Design review: an antibody Fv against bacterial ribosome-binding factor A

The starting design is an antibody Fv, with heavy (HC) and light (LC) variable domains, set against bacterial ribosome-binding factor A. Every structure here is a prediction, and every verdict on binding is inferred from those structures without measurement.

Target: MPSKLRLTKIGDRFRQELSEMLVKQEIHDPRLFGVTITEVKVDRELAFASIYVSALEGNTRSKEILKGFESASSFIRKILSERIELRSFPRLRFFWDPTPERVDRIEKLFSQIQQQESDEKPTAESNKENKIDE

Starting design: VH: EVKLEESGAELVRPGASVTLSCAASGYDFTDSILHWVKQPPVGGLEWIGTLFVLSGLQAYNQNFKGRATLTADKSSSTAYMELRSLTSEDSAVYYCTRLVINSSAGGSHTYLAYWGQGTSVTVSS VL: DIQMTQSPSSLSASLGGKVTITCQSSQDINKYLGWYQHKPGKGPRLLIHYASKLEPDIPSRFSGSGSGRDYSFSISNLEPEDTATYYCLQLKSLPYTFGAGTKLELK

Folding the sequences together gives this model.
């Protein structure tokens, strides 16, 4: 039975590897764009890994994001099992984390979202009567 | 059977706006991700933007920023694109298309498998 | 933005022959690339996704390969219905970008 400290280190390793998969787009699912892994808790039996996720848009995207993770769950588990050696590999469960994001992660995610979407401030200002530019 | 049925041809004047529709059937529209694509009379295909129907999240090509708006009506399973401040450069066929997301232990892939027939827009004075 | 360079711009080929079309991306797209057939009056038709995976109901005479930045698409045993314009499309990142297209005409 792993110690509490060892379980915490295993959870941190899961978070690091899954975060890297998201940044590198190893999961080809746009529903997961801009998602942050906030915490991973692994139970003592190594039966389940509880993965907590958030996004800048808040609860508006939570259902969409969780559907993306559930759809990709088998793929994610396979990749993580190839990168993290455990005596038995846990099943994955995904949960929404309503906790606010940290400033640096918020800035990073917000920048990516703005690249994918029209920025409302410039769009709104230029869009109101953009008729002159014909 | 998955189908995307687009609205009919449009003839519009420069400076006007047009709203194109894309009626979806044969799948769960509320969980879908839709894209709009432009085909000018000369040249290749150009992506306009993406709508995540469930969340309402939008992304746009910089070339259409400020002139295009993507929306959906979940109750009618219909997506819309409004294109404003039209010029002759906007004369084209416009397609809607649905993204398919397929993930399994063997891989994670997405692709644009379902396309509408296209809507012809002609901008002339 | 990821640029897609598609070659050639047009092809003329004989029935029963073979053609090859290429696309090169400006950066690694990890096989997140599709090949499409487009005929006048119809929407584009997906033939191949993930660089090499043939769609259901598409004949095996269509094929795709490649990785990284270099991708190929081939049609063997050409038939009259293969007259069309063919496009590659990268789906690695937004904005999604198409190759310029290849117009195929059979003699």
């Amino acid at each position: 039975m792993p110690s509490k400290l060892r379980l915490t280190k295993i959870g941190d390793r899961f978070r690091q590897e899954l975060s890297e998969m998201l940044v590198k787009q190893e999961i080809h699912d746009p529903r997961l764009f801009g998602v942050t892994i906030t915490e991973v808790k692994v139970d003592r039996e190594l039966a389940f890994a509880s993965i907590y996720v958030s996004a800048l848009e808040g609860n508006t995207r939570s259902k969409e994001i969780l559907k993306g993770f559930e759809s990709a769950s088998s793929f994610i588990r396979k990749i993580l099992s190839e990168r993290i050696e455990l005596r038995s590999f846990p099943r994955l469960r995904f949960f929404w984390d309503p906790t606010p994001e940290r400033v640096d992660r918020i800035e990073k995610l917000f920048s990516q979202i703005q690249q994918q979407e029209s920025d409302e401030k410039p769009t709104a200002e230029s869009n109101k009567e953009n008729k002159i530019d014909e | 059977e998955v189908k995307l049925e687009e609205s009919g041809a449009e003839l519009v004047r420069p400076g006007a706006s047009v709203t194109l529709s894309c009626a979806a059937s044969g799948y769960d529209f509320t969980d879908s991700i839709l894209h709009w694509v432009k085909q000018p009379p000369v040249g290749g295909l150009e992506w306009i933007g993406t709508l995540f129907v469930l969340s309402g999240l939008q992304a746009y090509n910089q070339n259409f920023k400020g002139r295009a708006t993507l929306t959906a009506d979940k109750s009618s399973s219909t997506a819309y694109m409004e294109l404003r401040s039209l010029t002759s450069e906007d004369s084209a066929v416009y397609y809607c298309t649905r993204l398919v997301i397929n993930s399994s232990a063997g891989g994670s892939h997405t692709y644009l498998a379902y396309w509408g027939q296209g809507t012809s827009v002609t901008v002339s004075s | 933005d990821i640029q897609m360079t598609q070659s050639p711009s047009s092809l003329s080929a004989s029935l029963g022959g073979k053609v090859t079309i290429t696309c090169q991306s400006s950066q690694d797209i990890n096989k997140y690339l599709g090949w499409y057939q487009h005929k006048p009056g119809k929407g584009p038709r997906l033939l191949i996704h993930y660089a090499s995976k043939l769609e259901p109901d598409i004949p095996s005479r269509f094929s795709g390969s490649g990785s990284g930045r270099d991708y190929s698409f081939s049609i063997s045993n050409l038939e009259p219905e293969d007259t069309a314009t063919y496009y590659c499309l990268q789906l690695k990142s937004l904005p999604y970008t198409f190759g310029a297209g290849t117009k195929l005409e059979l003699k």

Numbering is sequential along each chain. The Fv sits over a target loop and its neighbouring helices. HC Thr110 and LC Tyr32, Leu91 and Lys92 gather around target Gln25 and His28. HC Ile33, Phe52, Leu99 and Ile101 cover target Asp29 to Arg31. HC Ser55 hydrogen-bonds to target Glu64, HC Asp31 forms a salt bridge with target Lys67, and the HC CDR3 loop reaches target Phe75 and Lys78. Each variant is built on the incumbent, the best design so far.

1. The binder is altered by arginine in place of LC Tyr32. Its predicted grip is thereby greatly loosened, and no reliable pose emerges. Tyrosine lies against target His28 and hydrogen-bonds to the backbone of target Gln25. A flexible, charged chain probably cannot replace the ring's flat support.

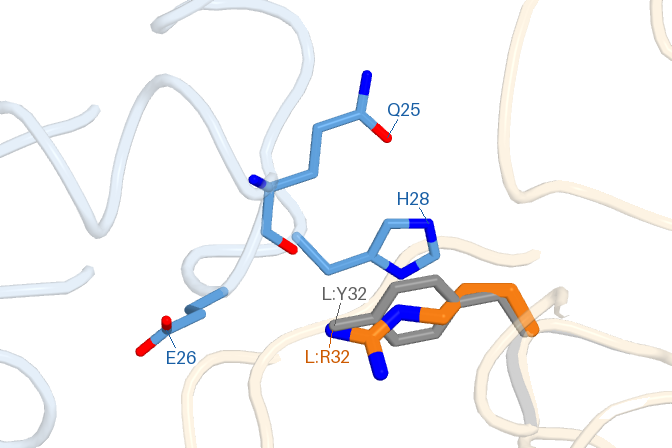
Arginine in place of LC Tyr32, overlaid on the earlier pose, with the old side chain gray, the new one orange and target Gln25, Glu26 and His28 blue. Dashes in these pictures mark polar contacts in a single prediction; only those that persist from model to model count as bonds in the text.

2. Glutamate in place of HC Thr110 leaves the modelled hold far looser than the incumbent's, with no dependable placement. Threonine hydrogen-bonds to target His28 through both backbone and side chain. Glutamate is longer and brings negative charge near target Asp29, either of which could be costly.

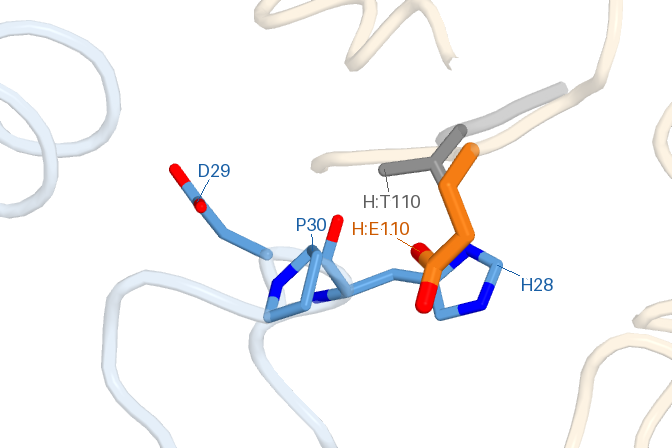
Glutamate in place of HC Thr110, overlaid on the earlier pose near target His28, Asp29 and Pro30.

3. It would seem that valine in place of HC Ile101, glycine in place of LC Leu91 and leucine in place of LC Lys92 leave predicted affinity much lower. The original residues meet target Asp29 and Pro30, His28, and Gln25 respectively. No convincing pose remains, and the three changes cannot be judged separately.

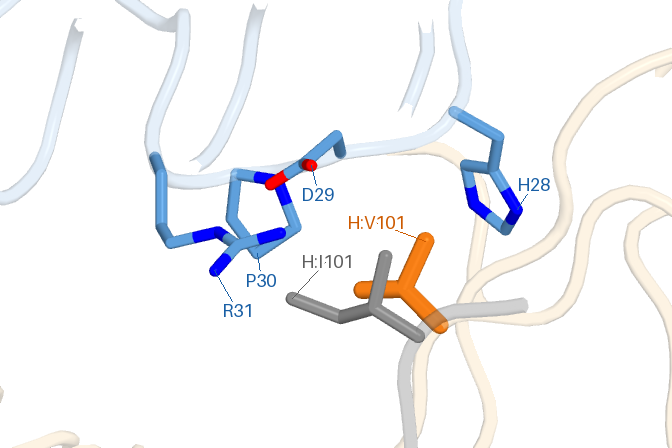
Valine in place of HC Ile101, overlaid on the earlier pose beside target His28 to Arg31.

4. Our model suggests that tyrosine in place of HC Asn102, with isoleucine in place of HC Thr110, enhances recognition. Isoleucine gives up the hydrogen bonds to target His28 but rests against it and target Pro30. Position 102 makes no lasting contact before or after. The pose shifts: HC Ser103 trades contact with target Ala72 for a hydrogen bond to target Ser71, while HC Ser108 loses target Ile27 and its bond to the target His28 backbone. Neither change can take sole credit, and both carry forward.

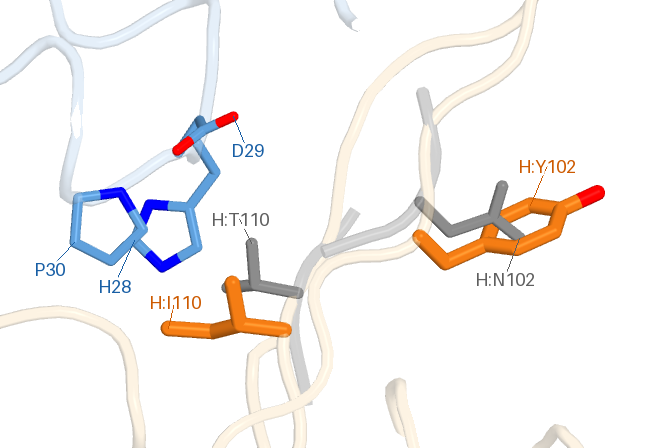
Isoleucine in place of HC Thr110 and tyrosine in place of HC Asn102, with target His28, Asp29 and Pro30.

5. With valine in place of HC Ser108, threonine in place of HC Ile110 and glutamine in place of LC Leu94, the modelled interface is likely better than the incumbent's. Serine meets only target His28, whereas valine also reaches target Ile27, Asp29, Ala72 and Phe75, plausibly filling a partly hydrophobic hollow. Threonine gives up target Pro30 and restores a hydrogen bond to target His28. LC position 94 has no stable contact either way. All three changes are kept, their separate contributions unknown.

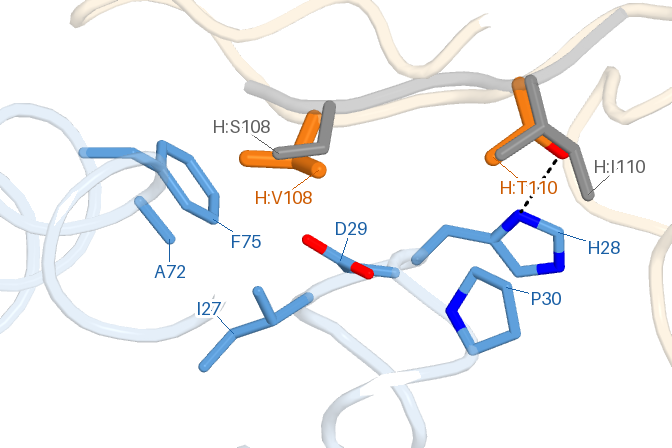
Valine in place of HC Ser108 and threonine in place of HC Ile110, with target Ile27 to Pro30, Ala72 and Phe75.

6. Substituting tyrosine in place of HC Ile101 and leucine in place of HC Gly106 sharply reduces predicted affinity, leaving the pose uncertain. Isoleucine fits against target Asp29 and Arg31, and the glycine only grazes target Phe75. Added bulk at either site may crowd the loop.

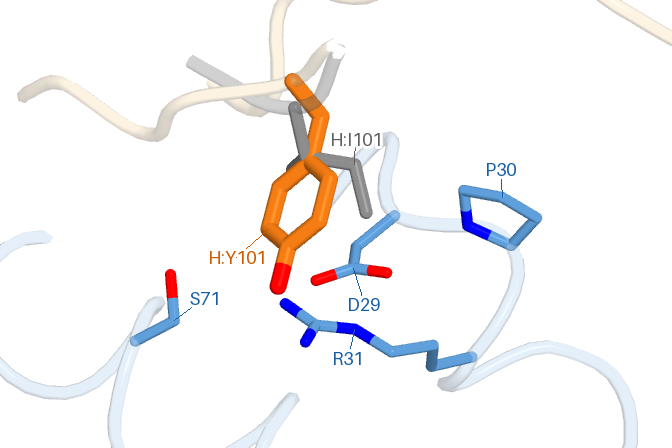
Tyrosine in place of HC Ile101, overlaid on the earlier pose near target Asp29, Pro30, Arg31 and Ser71.

7. The binder takes serine in place of HC Asp31, aspartate in place of HC Leu57 and methionine in place of HC Gly107. Its computed grip loosens greatly, with no credible pose. Serine cannot keep the salt bridge to target Lys67. Aspartate replaces a nonpolar contact with target Arg61 and puts charge near target Glu57 and Glu64. Methionine enlarges a residue that just brushes target Phe75. Any of these could be responsible.

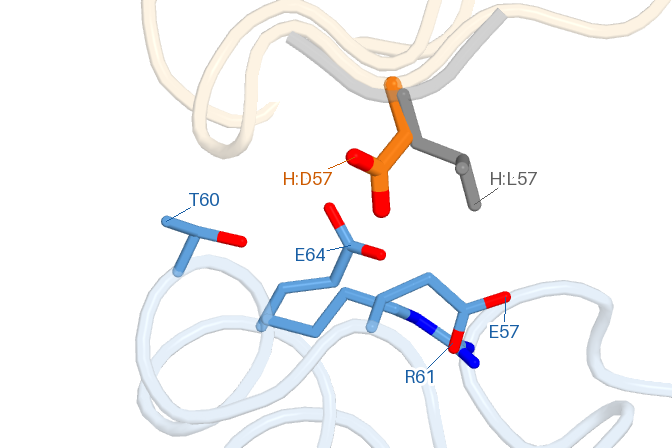
Aspartate in place of HC Leu57, overlaid on the earlier pose near target Glu57, Arg61 and Glu64.

8. Serine in place of HC Phe52, with tyrosine in place of HC Ala105, leaves the predicted hold much looser. The phenylalanine spans target Pro30, Arg31 and Glu64; in the shifted pose, serine meets target Phe110 instead. Tyrosine loses alanine's faint contacts with target Ser74, Phe75 and Lys78. Contacts with target Arg31 and Lys67 from HC Ile33 and Asp31 also go, as does HC Ser55's backbone bond to target Glu64. Removing the ring is a plausible cause, though it is not isolated.

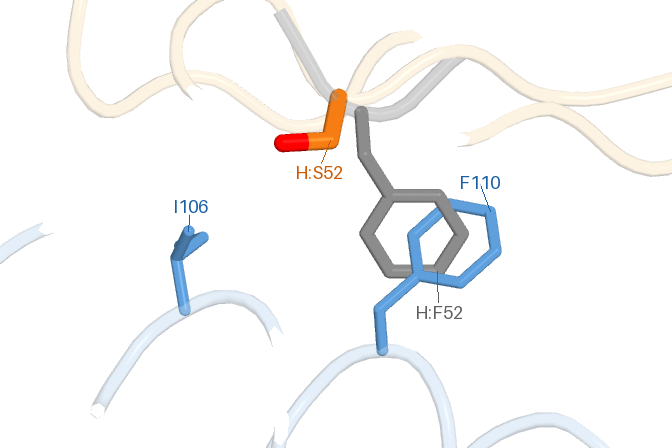
Serine in place of HC Phe52, with the old binder overlaid on the new pose near target Ile106 and Phe110.

9. It would seem that valine in place of HC Gly107 leaves expected affinity far lower. The Fv takes a different pose, in which valine grazes target Gln116 where glycine had skimmed target Phe75. Glycine probably supplies a backbone shape or close clearance that a larger residue disturbs.

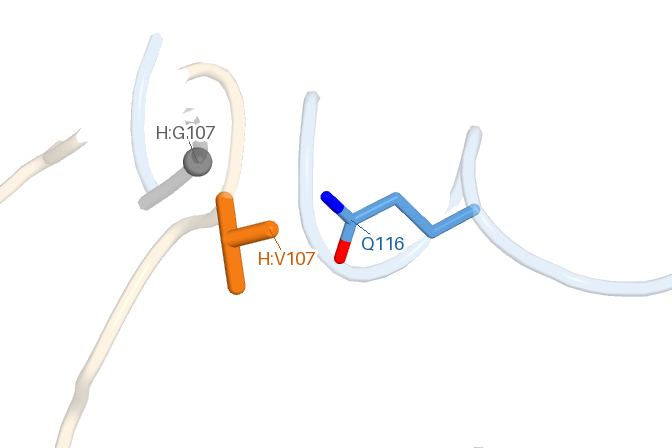
Valine in place of HC Gly107, with the old binder overlaid on the new pose near target Gln116.

10. Our model suggests that lysine in place of HC Ser103, methionine in place of HC Gly107 and glutamine in place of HC Thr110 severely hinder recognition. No pose is well supported. Two short hydroxyl side chains, bonded to target Ser71 and His28, give way to longer ones. The glycine beside target Phe75 is also lost, which variant 9 suggests could suffice.

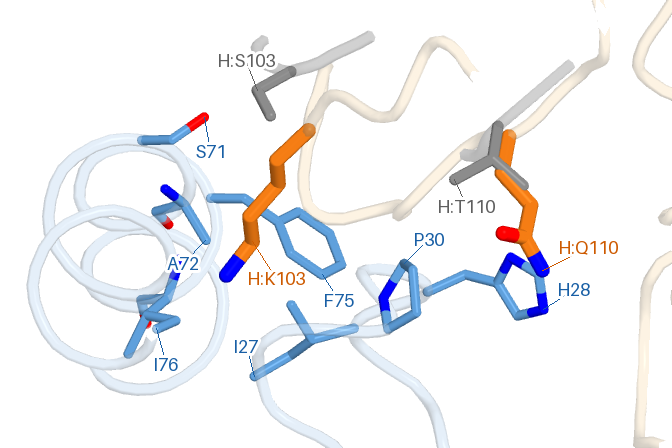
Glutamine in place of HC Thr110 and lysine in place of HC Ser103, overlaid on the earlier pose near target His28, Ser71 and Phe75.

11. With tyrosine in place of HC Ser55, the modelled interface is likely far worse than the incumbent's, and its placement is unreliable. Serine nestles against target Arg61 and Glu64, bonding to the latter through backbone and hydroxyl. Tyrosine keeps a hydroxyl, but on a ring probably too large for this spot.

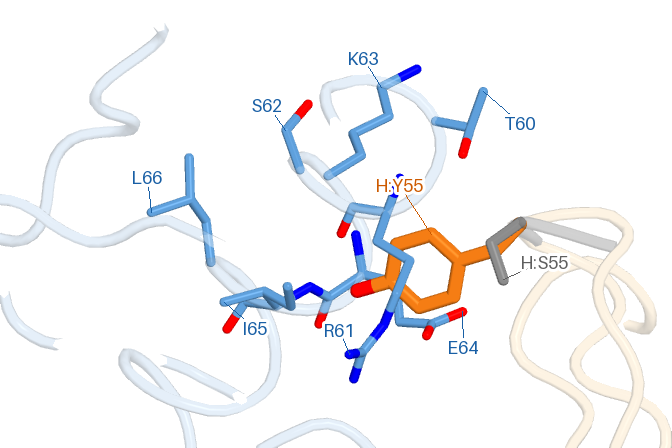
Tyrosine in place of HC Ser55, overlaid on the earlier pose along target Thr60 to Leu66.

12. Substituting glutamate in place of HC Ser55 greatly reduces predicted affinity, again without a settled pose. Glutamate lacks serine's hydrogen-bond-donating hydroxyl and would tend to repel target Glu64. Together with variant 11, this suggests the site needs a small donor.

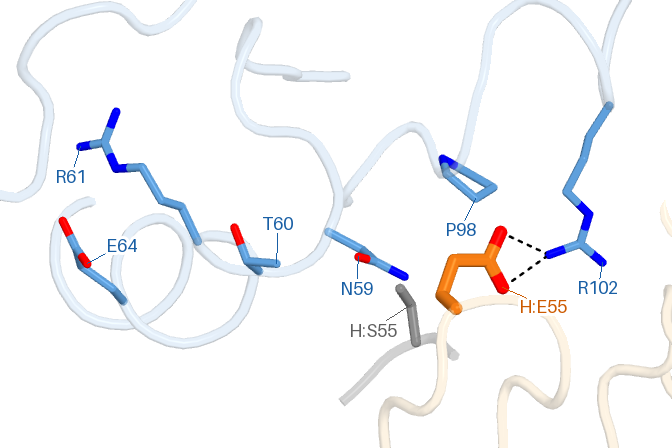
Glutamate in place of HC Ser55, with target Arg61, Glu64, Pro98 and Arg102.

13. The binder is altered by arginine in place of HC Ile33 and isoleucine in place of HC Val108. Its modelled grip is thereby much loosened, and no trustworthy pose results. Arginine puts positive charge where isoleucine lay against target Arg31, while the extra carbon at 108 may overfill the hollow by target Ile27 and Phe75. Either could explain the loss.

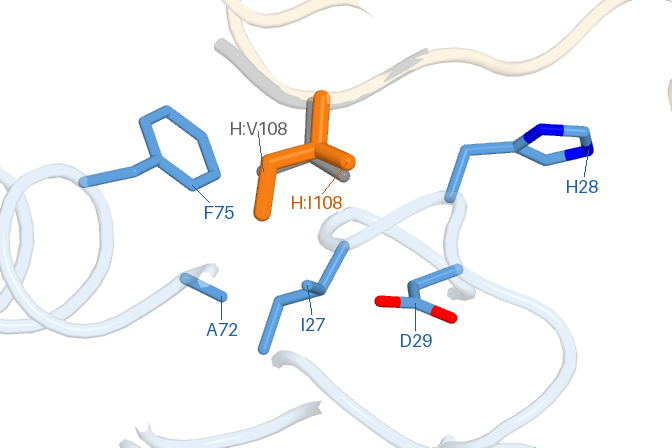
Isoleucine in place of HC Val108, overlaid on the earlier pose among target Ile27 to Asp29, Ala72 and Phe75.

14. Glycine in place of HC Tyr111 leaves the predicted hold tighter than the incumbent's. Neither residue keeps contact with the target, so the effect appears indirect. HC Val108 gains a backbone-to-backbone hydrogen bond with target His28, and LC Tyr32 gains contact with target Gln25 and recovers the bond to its backbone. HC Ile101 loses target Arg31. Removing the ring may let the loop settle more closely. The change carries forward.

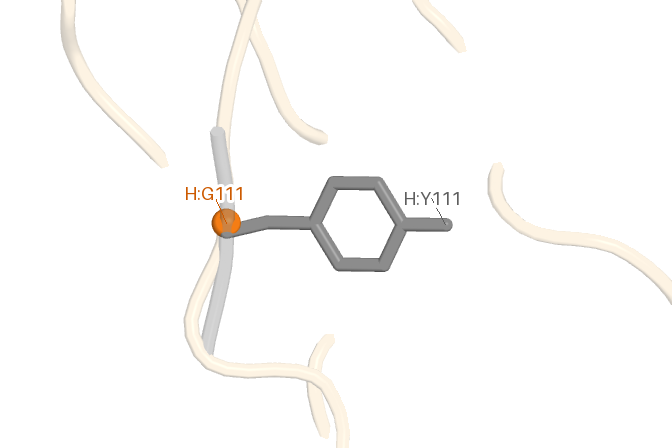
Glycine in place of HC Tyr111, with no target residue near enough to draw.

15. It would seem that glycine in place of HC Asp31 and methionine in place of LC Leu91 leave computed affinity far lower, with no clear pose. Glycine removes the salt bridge to target Lys67. The leucine bonds to target His28 through its backbone, which methionine could in principle also do. The lost charge pair is therefore the readier explanation, though unproven.

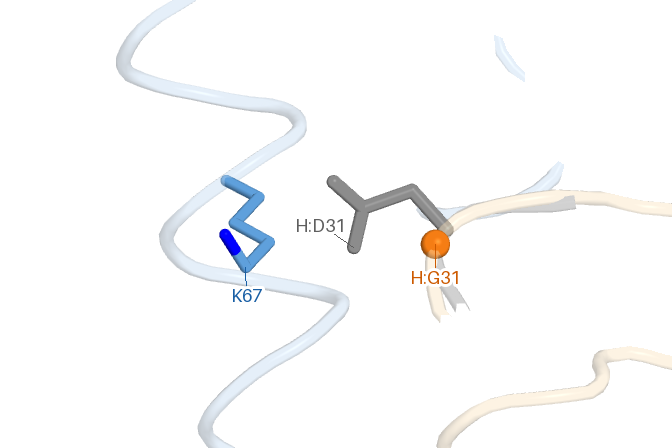
Glycine in place of HC Asp31, overlaid on the earlier pose beside target Lys67.

16. Our model suggests that glutamate in place of HC Gly106, serine in place of HC Gly107 and leucine in place of HC Val108 hinder recognition. Glutamate reaches target Lys78, and serine, like glycine, only brushes target Phe75. Leucine adds target Asp29 but loses target Ile27 and the backbone bond to target His28. HC Ser103's bond moves to the backbone of target Ser71, while HC Thr110 and LC Tyr32 stop pressing against target His28 and Gln25 respectively. The new contacts apparently fail to repay these losses.

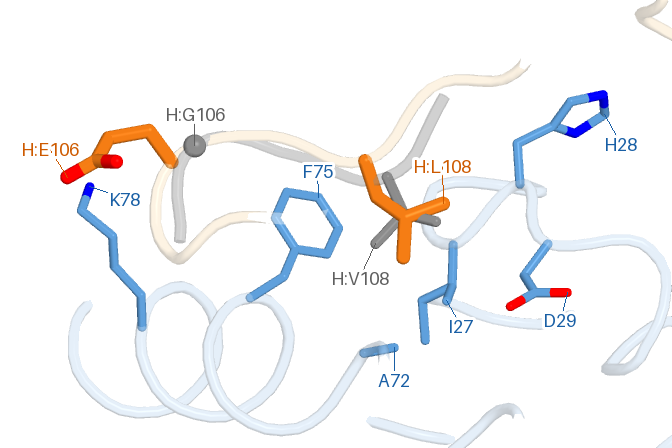
Leucine in place of HC Val108 and glutamate in place of HC Gly106, with target Ile27 to Asp29, Ala72, Phe75 and Lys78.

The best design is variant 14, predicted to bind far better than the start, with a confidently modelled interface. It carries HC Tyr102, Val108 and Gly111 and LC Gln94, with HC Thr110 restored.

Final design: VH: EVKLEESGAELVRPGASVTLSCAASGYDFTDSILHWVKQPPVGGLEWIGTLFVLSGLQAYNQNFKGRATLTADKSSSTAYMELRSLTSEDSAVYYCTRLVIYSSAGGVHTGLAYWGQGTSVTVSS VL: DIQMTQSPSSLSASLGGKVTITCQSSQDINKYLGWYQHKPGKGPRLLIHYASKLEPDIPSRFSGSGSGRDYSFSISNLEPEDTATYYCLQLKSQPYTFGAGTKLELK

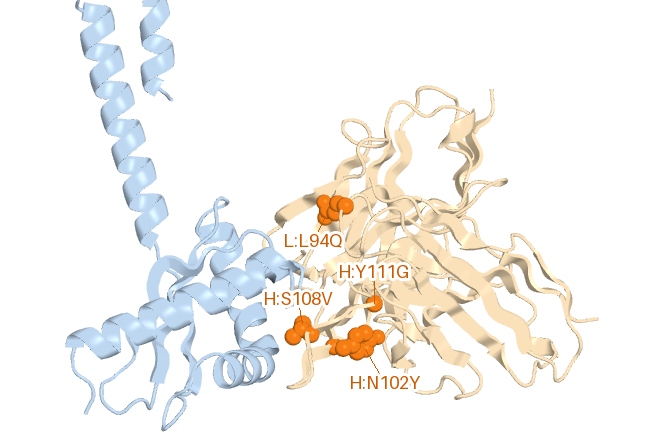
The final complex, with the target pale blue, the binder pale orange and side chains that differ from the start as orange spheres.

The predictions favor a binder that encloses target His28. That means a ring at LC 32, also reaching target Gln25, a backbone hydrogen bond from LC 91, and a compact branched residue at HC 110, preferably threonine. Valine at HC 108 suits the hollow by target Ile27, Ala72 and Phe75. Nonpolar HC Ile33, Phe52, Leu99 and Ile101 cover target Asp29 to Arg31. Small hydroxyls at HC 55 and 103 serve target Glu64 and Ser71, and aspartate at HC 31 pairs with target Lys67. Glycine is favored at HC 107 and 111.

The predictions disfavor arginine at LC 32, glutamate at HC 110, tyrosine or glutamate at HC 55, and valine at HC 107. Enlarging HC 106 or 108, or removing HC Asp31 or Phe52, also looks risky, though those changes appear only in combination with others.